Designing a minibinder against a grass UspA domain protein

A tryptophan on a loop marks one edge of the site on this UspA domain-containing protein from the grass family, Poaceae. Beside it runs a largely hydrophobic strand, followed across the surface by a helix bearing an arginine and a phenylalanine. The binder is a helical protein of 80 residues. All structures and binding outcomes here are computer predictions, not measurements.

Target sequence: MDLATVPRPASEKVHLAVGDDAKQCWLTLRWALHFIPPQMLLVLVHIHRPTTPTVLGASVAASKLTEDHVRAHRISEKNVIEKNLKECLQMYKVQADILIIDKDDVVVGLGEVVKDQKVTTLVMGVKRRKHGWKSKTADALEKQADCLCNILYLHEGILVASSPSR

Starting binder: MFSEEEQKVFEGLPFAGNPEEKKVTEGYSEEFLKKMVETQMRVKKLFEELAKAKSTEERRRIMREIHKVVEENRKDYEKQ

The two are predicted to dock like this:
Amino acid sequence: MDLATVPRPASEKVHLAVGDDAKQCWLTLRWALHFIPPQMLLVLVHIHRPTTPTVLGASVAASKLTEDHVRAHRISEKNVIEKNLKECLQMYKVQADILIIDKDDVVVGLGEVVKDQKVTTLVMGVKRRKHGWKSKTADALEKQADCLCNILYLHEGILVASSPSR
Amino acid sequence: MFSEEEQKVFEGLPFAGNPEEKKVTEGYSEEFLKKMVETQMRVKKLFEELAKAKSTEERRRIMREIHKVVEENRKDYEKQ
């Protein structure tokens, strides 16, 4: 399919949760490129914890931060993240939509995405633990996700576990 | 030795990449690598079936199969 002409029509979407780590993003995209058929629409999901602007050497200016300044900072951060994700997609020749959600808590943010977007397949990274594959985010999401969402867990770009099917 | 189809699946895994990716698999036995490639190949084929699924029930059946395939290999993977 020519990427320049028509977006991939998808009968089904696969949501890929990506964080701030460029290597993890690459490994997730590489996995999806090789294992998800091109007929499915990929959606990159990033939960961004907004930062507070910091003004060095301007103690009075810091006390004068306005709501407008904070809002502009958040928009700027989101634009940088979106640009970086688009560049990753272009570099690896992956066609995907991007969804960036501002939330302080990644579990809450992902849970809202799963509910609001009616996510049926979520792919996310996990870290190796002493006794298997555990993540506080994964455990909490499995409790929040309804029976329609299946979660696939990648470790270093390898599918190593999945949520139980319901 | 991998078949042609298994080799294509292997090339989609991090083992074939740069030296940093090879560190991920350092210490894996050849038997385990072959089992992992076979597992990933089965999952890939199930995703191809998922893309063709025409009903919610068919989709759920395929996702149950994917889960079963992944769980068969999970304990071996955790030991590595």

Each candidate is built on the running best, initially the starting design, and every replacement is in the binder.

When Glu11Ala and Pro14Ala are applied, binding should stay about the same. Glu11 loses its backbone hydrogen bond to target Arg30, as does binder Leu13, and Ala14 only grazes that arginine, whereas the proline rested on target Gly157 and Ile158. These contacts appear dispensable here, and neither replacement is kept.

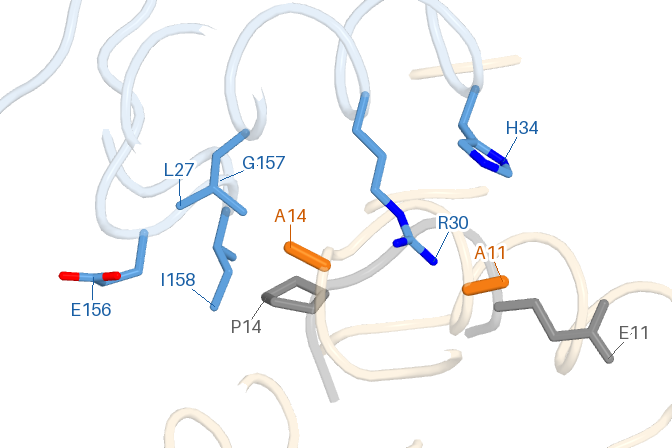
Pro14Ala and Glu11Ala near target Arg30, His34, Gly157 and Ile158, with old side chains gray, new ones orange and target residues blue. These views use one predicted model apiece and draw its polar contacts as dashes; the text goes by what most predictions agree on, which may be fewer bonds.

The Glu21Ile and Val24Ala candidate, modelled with the target, seems no different as a binder. Position 21 gives up a salt bridge with target Arg30, and position 24 leaves target Glu156. Exposed salt bridges often add little because water competes for the charges, which may apply here. The starting design stays.

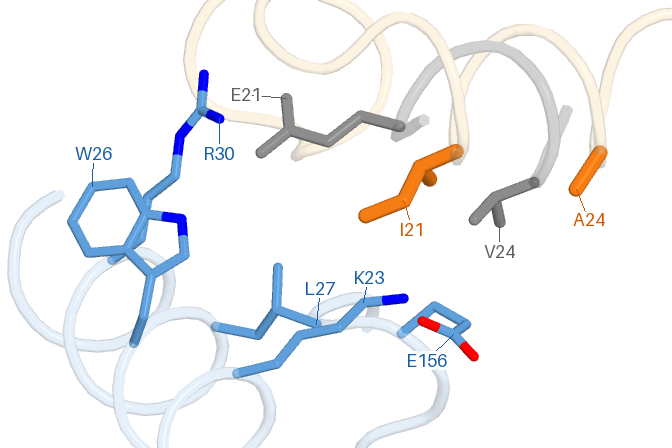
Glu21Ile and Val24Ala with target Lys23, Leu27, Arg30 and Glu156.

With the running best as the baseline, Arg59Ser and Tyr77Phe leave predicted affinity level. Ser59 hydrogen bonds to target Glu12 in place of a salt bridge. Phe77 loses a backbone hydrogen bond to target Arg128 but still lies against target Trp133, Ile158 and Val160, so the hydroxyl seems unnecessary. The pair is dropped.

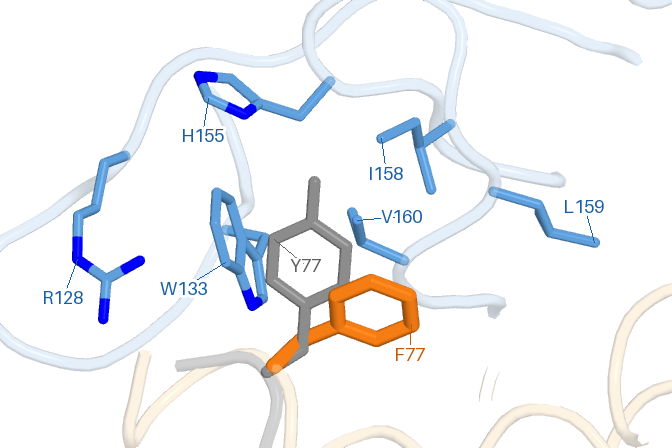
Tyr77Phe with target Arg128, Trp133, Ile158 and Val160.

When Gln40His and Asn73Phe are applied, binding should strengthen. His40 preserves the glutamine's packing on target Phe35 and its hydrogen bond to the backbone of target Leu159, and now packs against that leucine too. Phe73 brushes target Ile158 and Leu159, where the asparagine had no lasting contact. Rings may cover this hydrophobic patch better than amides, though neither replacement can be credited alone. This becomes the running best.

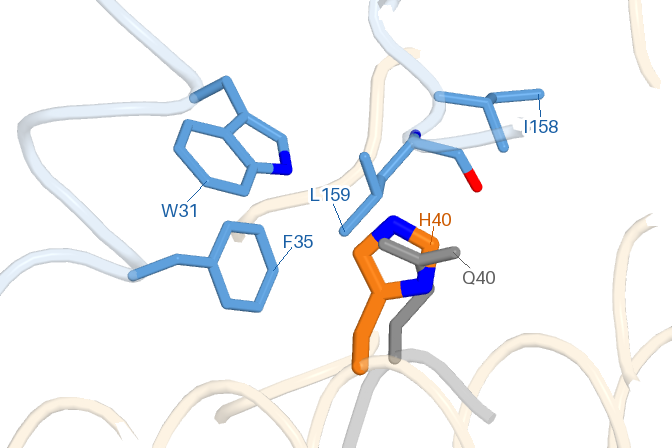
Gln40His with target Trp31, Phe35, Ile158 and Leu159.

The modelled Glu11Met and Arg60His candidate appears to bind much as the running best does. Position 11 skims target His34 either way. Arg60 packed against target Arg166 and hydrogen bonded to its backbone, while the shorter histidine settles on target Leu148, perhaps an even trade. Neither is carried forward.

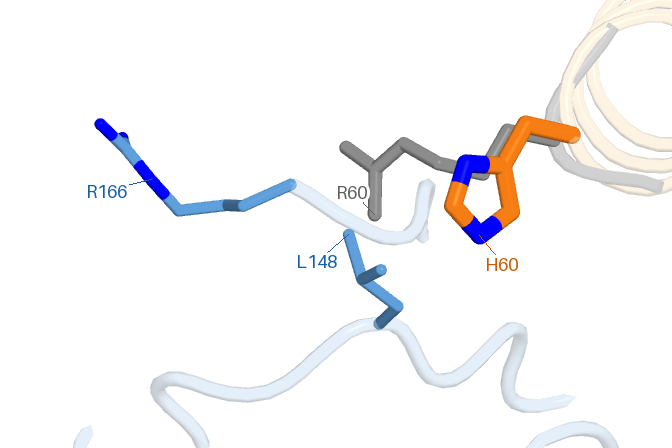
Arg60His with target Leu148 and Arg166.

Against the running best, Pro14Val and Glu21Tyr hold predicted affinity near baseline. Val14 lacks the proline's contact with target Gly157 and Ile158, and Tyr21 swaps the salt bridge to target Arg30 for packing on target Trp26. Binder Ala16 also meets both Trp26 and Arg30, so gains may offset losses. The pair is set aside.

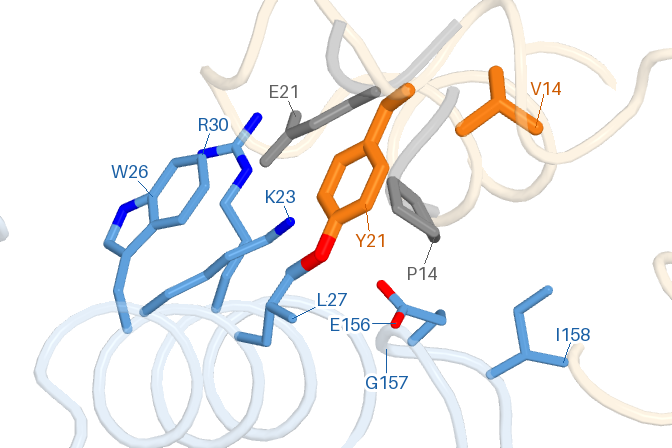
Glu21Tyr and Pro14Val with target Trp26, Arg30, Gly157 and Ile158.

With Met41Leu in place, binding is expected to strengthen. Neither side chain has a steady contact with the target. Elsewhere, binder Phe15 and Arg64 gain packing on target Ile158 and Arg166, while contacts with target Trp133 and His155 fall away. The contacts offer no clear explanation, though leucine might steady the helix that carries His40. Leu41 joins the running best.

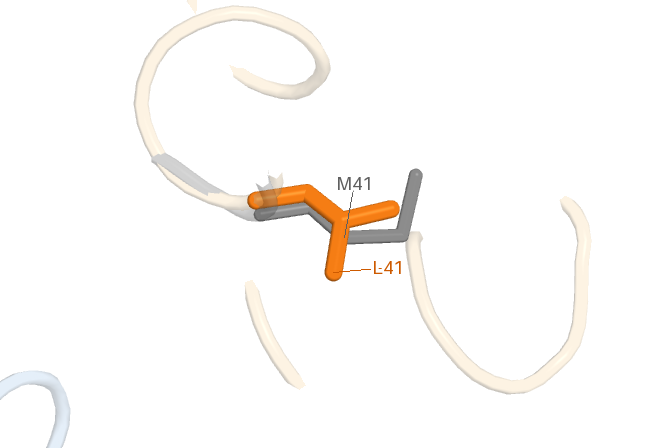
Met41Leu, with no target residue close enough to be drawn.

Modelled in complex, the Phe10Tyr and Glu78Asp candidate is seemingly a stronger binder. Position 10 has no stable target contact before or after, and Asp78 only grazes target Arg128 and Trp133, where the glutamate packed on the tryptophan. The binder's Gly12 backbone now bonds to target Arg30, and its Arg74 and Tyr77 regain target Trp133 and His155, respectively. Any benefit looks indirect. Both replacements are kept.

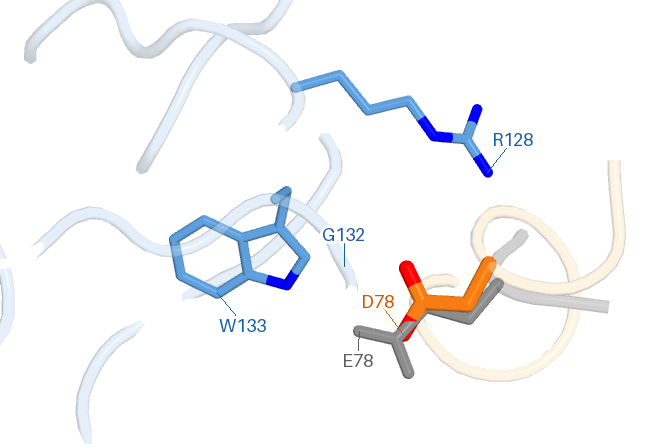
Glu78Asp with target Arg128, Gly132 and Trp133.

Relative to the new running best, Asp78Glu keeps predicted affinity about level. The restored glutamate holds no steady target contact, and the aspartate had little to lose. Either acid serves, which suggests that Tyr10 supplied the preceding gain. Asp78 stays.

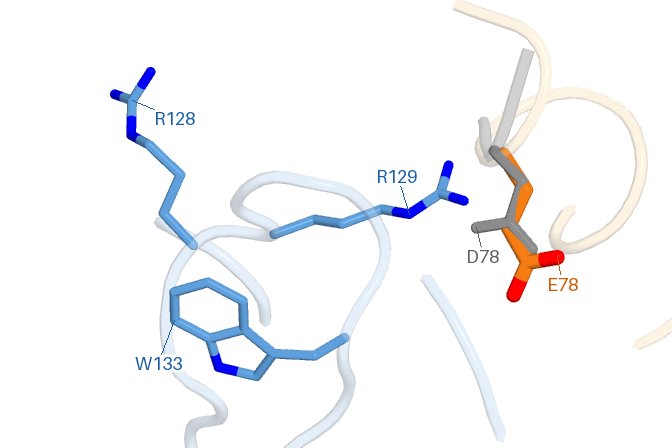
Asp78Glu with target Arg128, Arg129 and Trp133.

When Pro14Arg is applied, binding should weaken. The arginine abandons target Gly157 and Ile158, and the backbone of binder residues 11 to 13 releases target Arg30, although binder Phe15 bonds to it instead. Alanine and valine also lost the proline's packing without a net penalty in earlier pairs, so the trouble may be a long, positive side chain unsettling the loop near Arg30. Pro14 is retained.

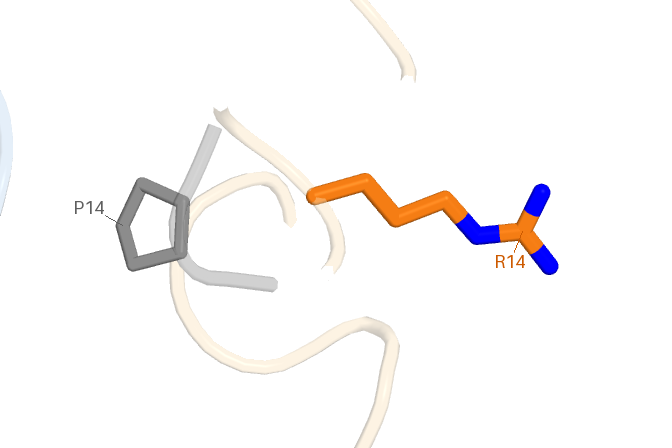
Pro14Arg, with the old binder laid onto the new pose and no target residue close enough to be drawn.

The Tyr77Gln candidate seems, in the model, to bind about as well as the running best. Tyrosine packed on target Arg128 and Val160 and hydrogen bonded to Arg128 and His155. Glutamine instead packs on target Trp133 and bonds to it and to the Val160 backbone. Polar contacts can apparently stand in for the ring, but Tyr77 stays.

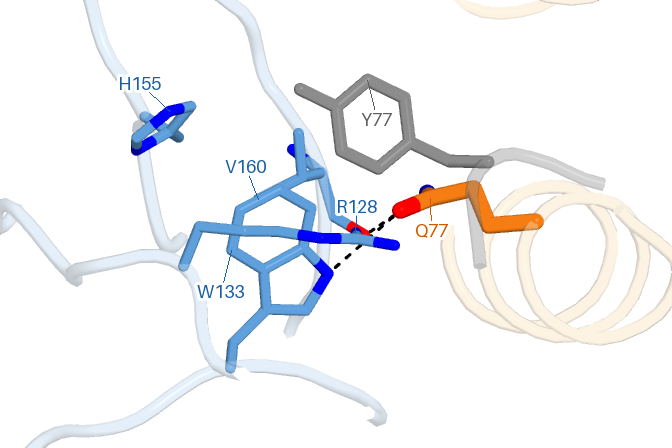
Tyr77Gln with target Arg128, Trp133, His155 and Val160.

With the running best as the baseline, Arg74Met lowers predicted affinity sharply. Arginine lay across target Trp133, Val160 and Ala161, whereas methionine reaches only the tryptophan, and binder Met63 loses its backbone hydrogen bond to target Asn150. Arginine's length and flat, charged tip probably let it bridge the loop and the strand. The replacement is discarded.

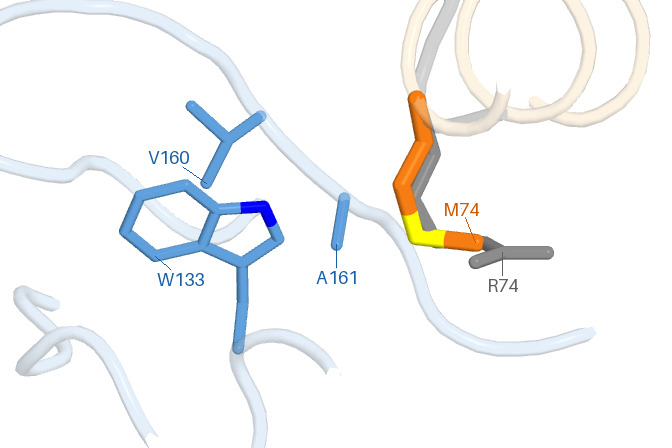
Arg74Met with target Trp133, Val160 and Ala161.

When Pro14Leu and Arg74Phe are applied, binding should weaken greatly. Leu14 leaves target Gly157 and Ile158. Phe74, like the methionine, keeps only target Trp133, and binder Met63 loses its hold on target Thr120 and Asn150. The resemblance points to position 74, although Leu14 may contribute. Neither is kept.

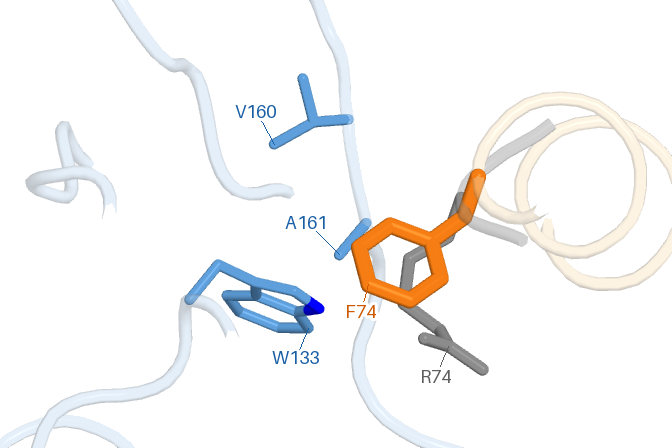
Arg74Phe with target Trp133, Val160 and Ala161.

The modelled Val9Ile candidate is seemingly no different as a binder. Both branched side chains rest on target Phe35, and binder Lys44 gains a hydrogen bond to the backbone of target His34. Valine presumably covers enough of the ring already, and it remains.

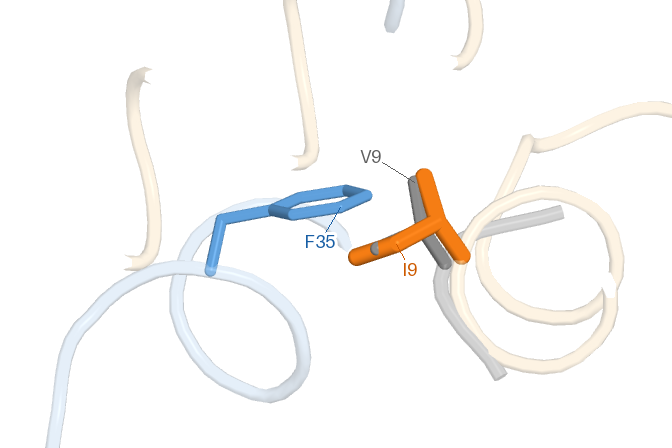
Val9Ile with target Phe35.

Compared with the running best, Glu11Ile and Ile66Thr leave predicted affinity about where it was. Position 11 still bonds to target Arg30 through its backbone, which needs no particular side chain, and position 66 only skirts target Asn150 and Leu152 in either form. The pair is not adopted.

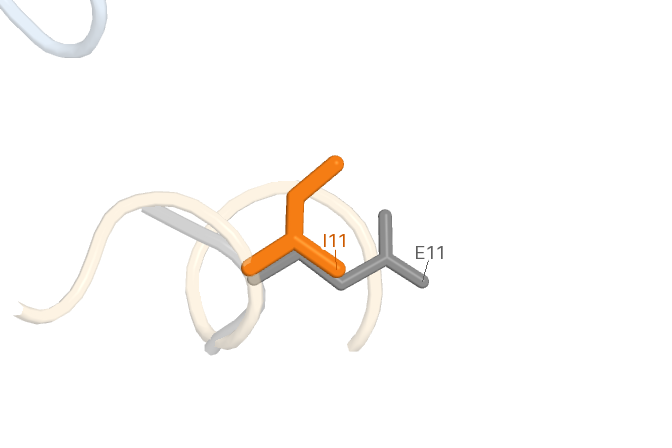
Glu11Ile, with no target residue close enough to be drawn.

The best design overall carries Phe10Tyr, Gln40His, Met41Leu, Asn73Phe and Glu78Asp. It is predicted to bind far better than the starting design, and its interface is modelled with confidence.

Final binder: MFSEEEQKVYEGLPFAGNPEEKKVTEGYSEEFLKKMVETHLRVKKLFEELAKAKSTEERRRIMREIHKVVEEFRKDYDKQ

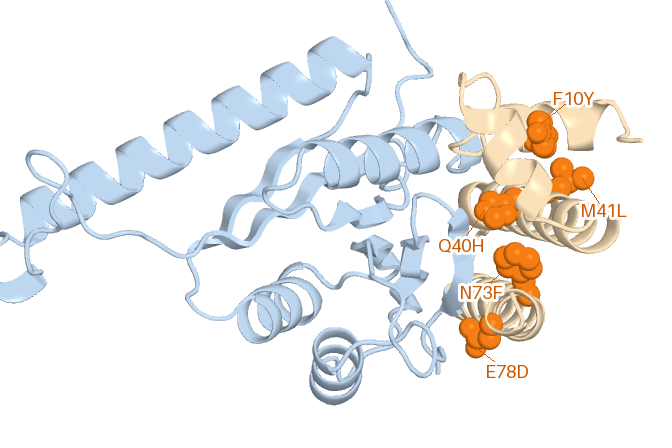
The whole final complex, with the target pale blue, the binder pale orange and side chains that differ from the start as orange spheres.

The predictions favor a binder that covers the target strand from Ile158 to Ser162 and bridges it to Trp133. Arginine at binder position 74 is the clearest preference. Along the strand, the favored design uses histidine at 40, for packing and a hydrogen bond to the Leu159 backbone, together with phenylalanine at 73. Binder Val43, Phe47, Leu50, Ala51, Met63 and Val70 supply further hydrophobic cover, and His67 bonds to target Ser162 and Ser163, though these positions are untested. Target Phe35 accepts valine or isoleucine from position 9, and target Arg30 is engaged by the binder's backbone.

Leu41 and probably Tyr10 help predicted binding without steadily touching the target. Positions 11, 21, 59, 60, 77 and 78 appear tolerant, and the salt bridges tested seem optional. The predictions argue against arginine at position 14 and, above all, against trading Arg74 for a hydrophobic side chain that reaches the tryptophan but misses the strand.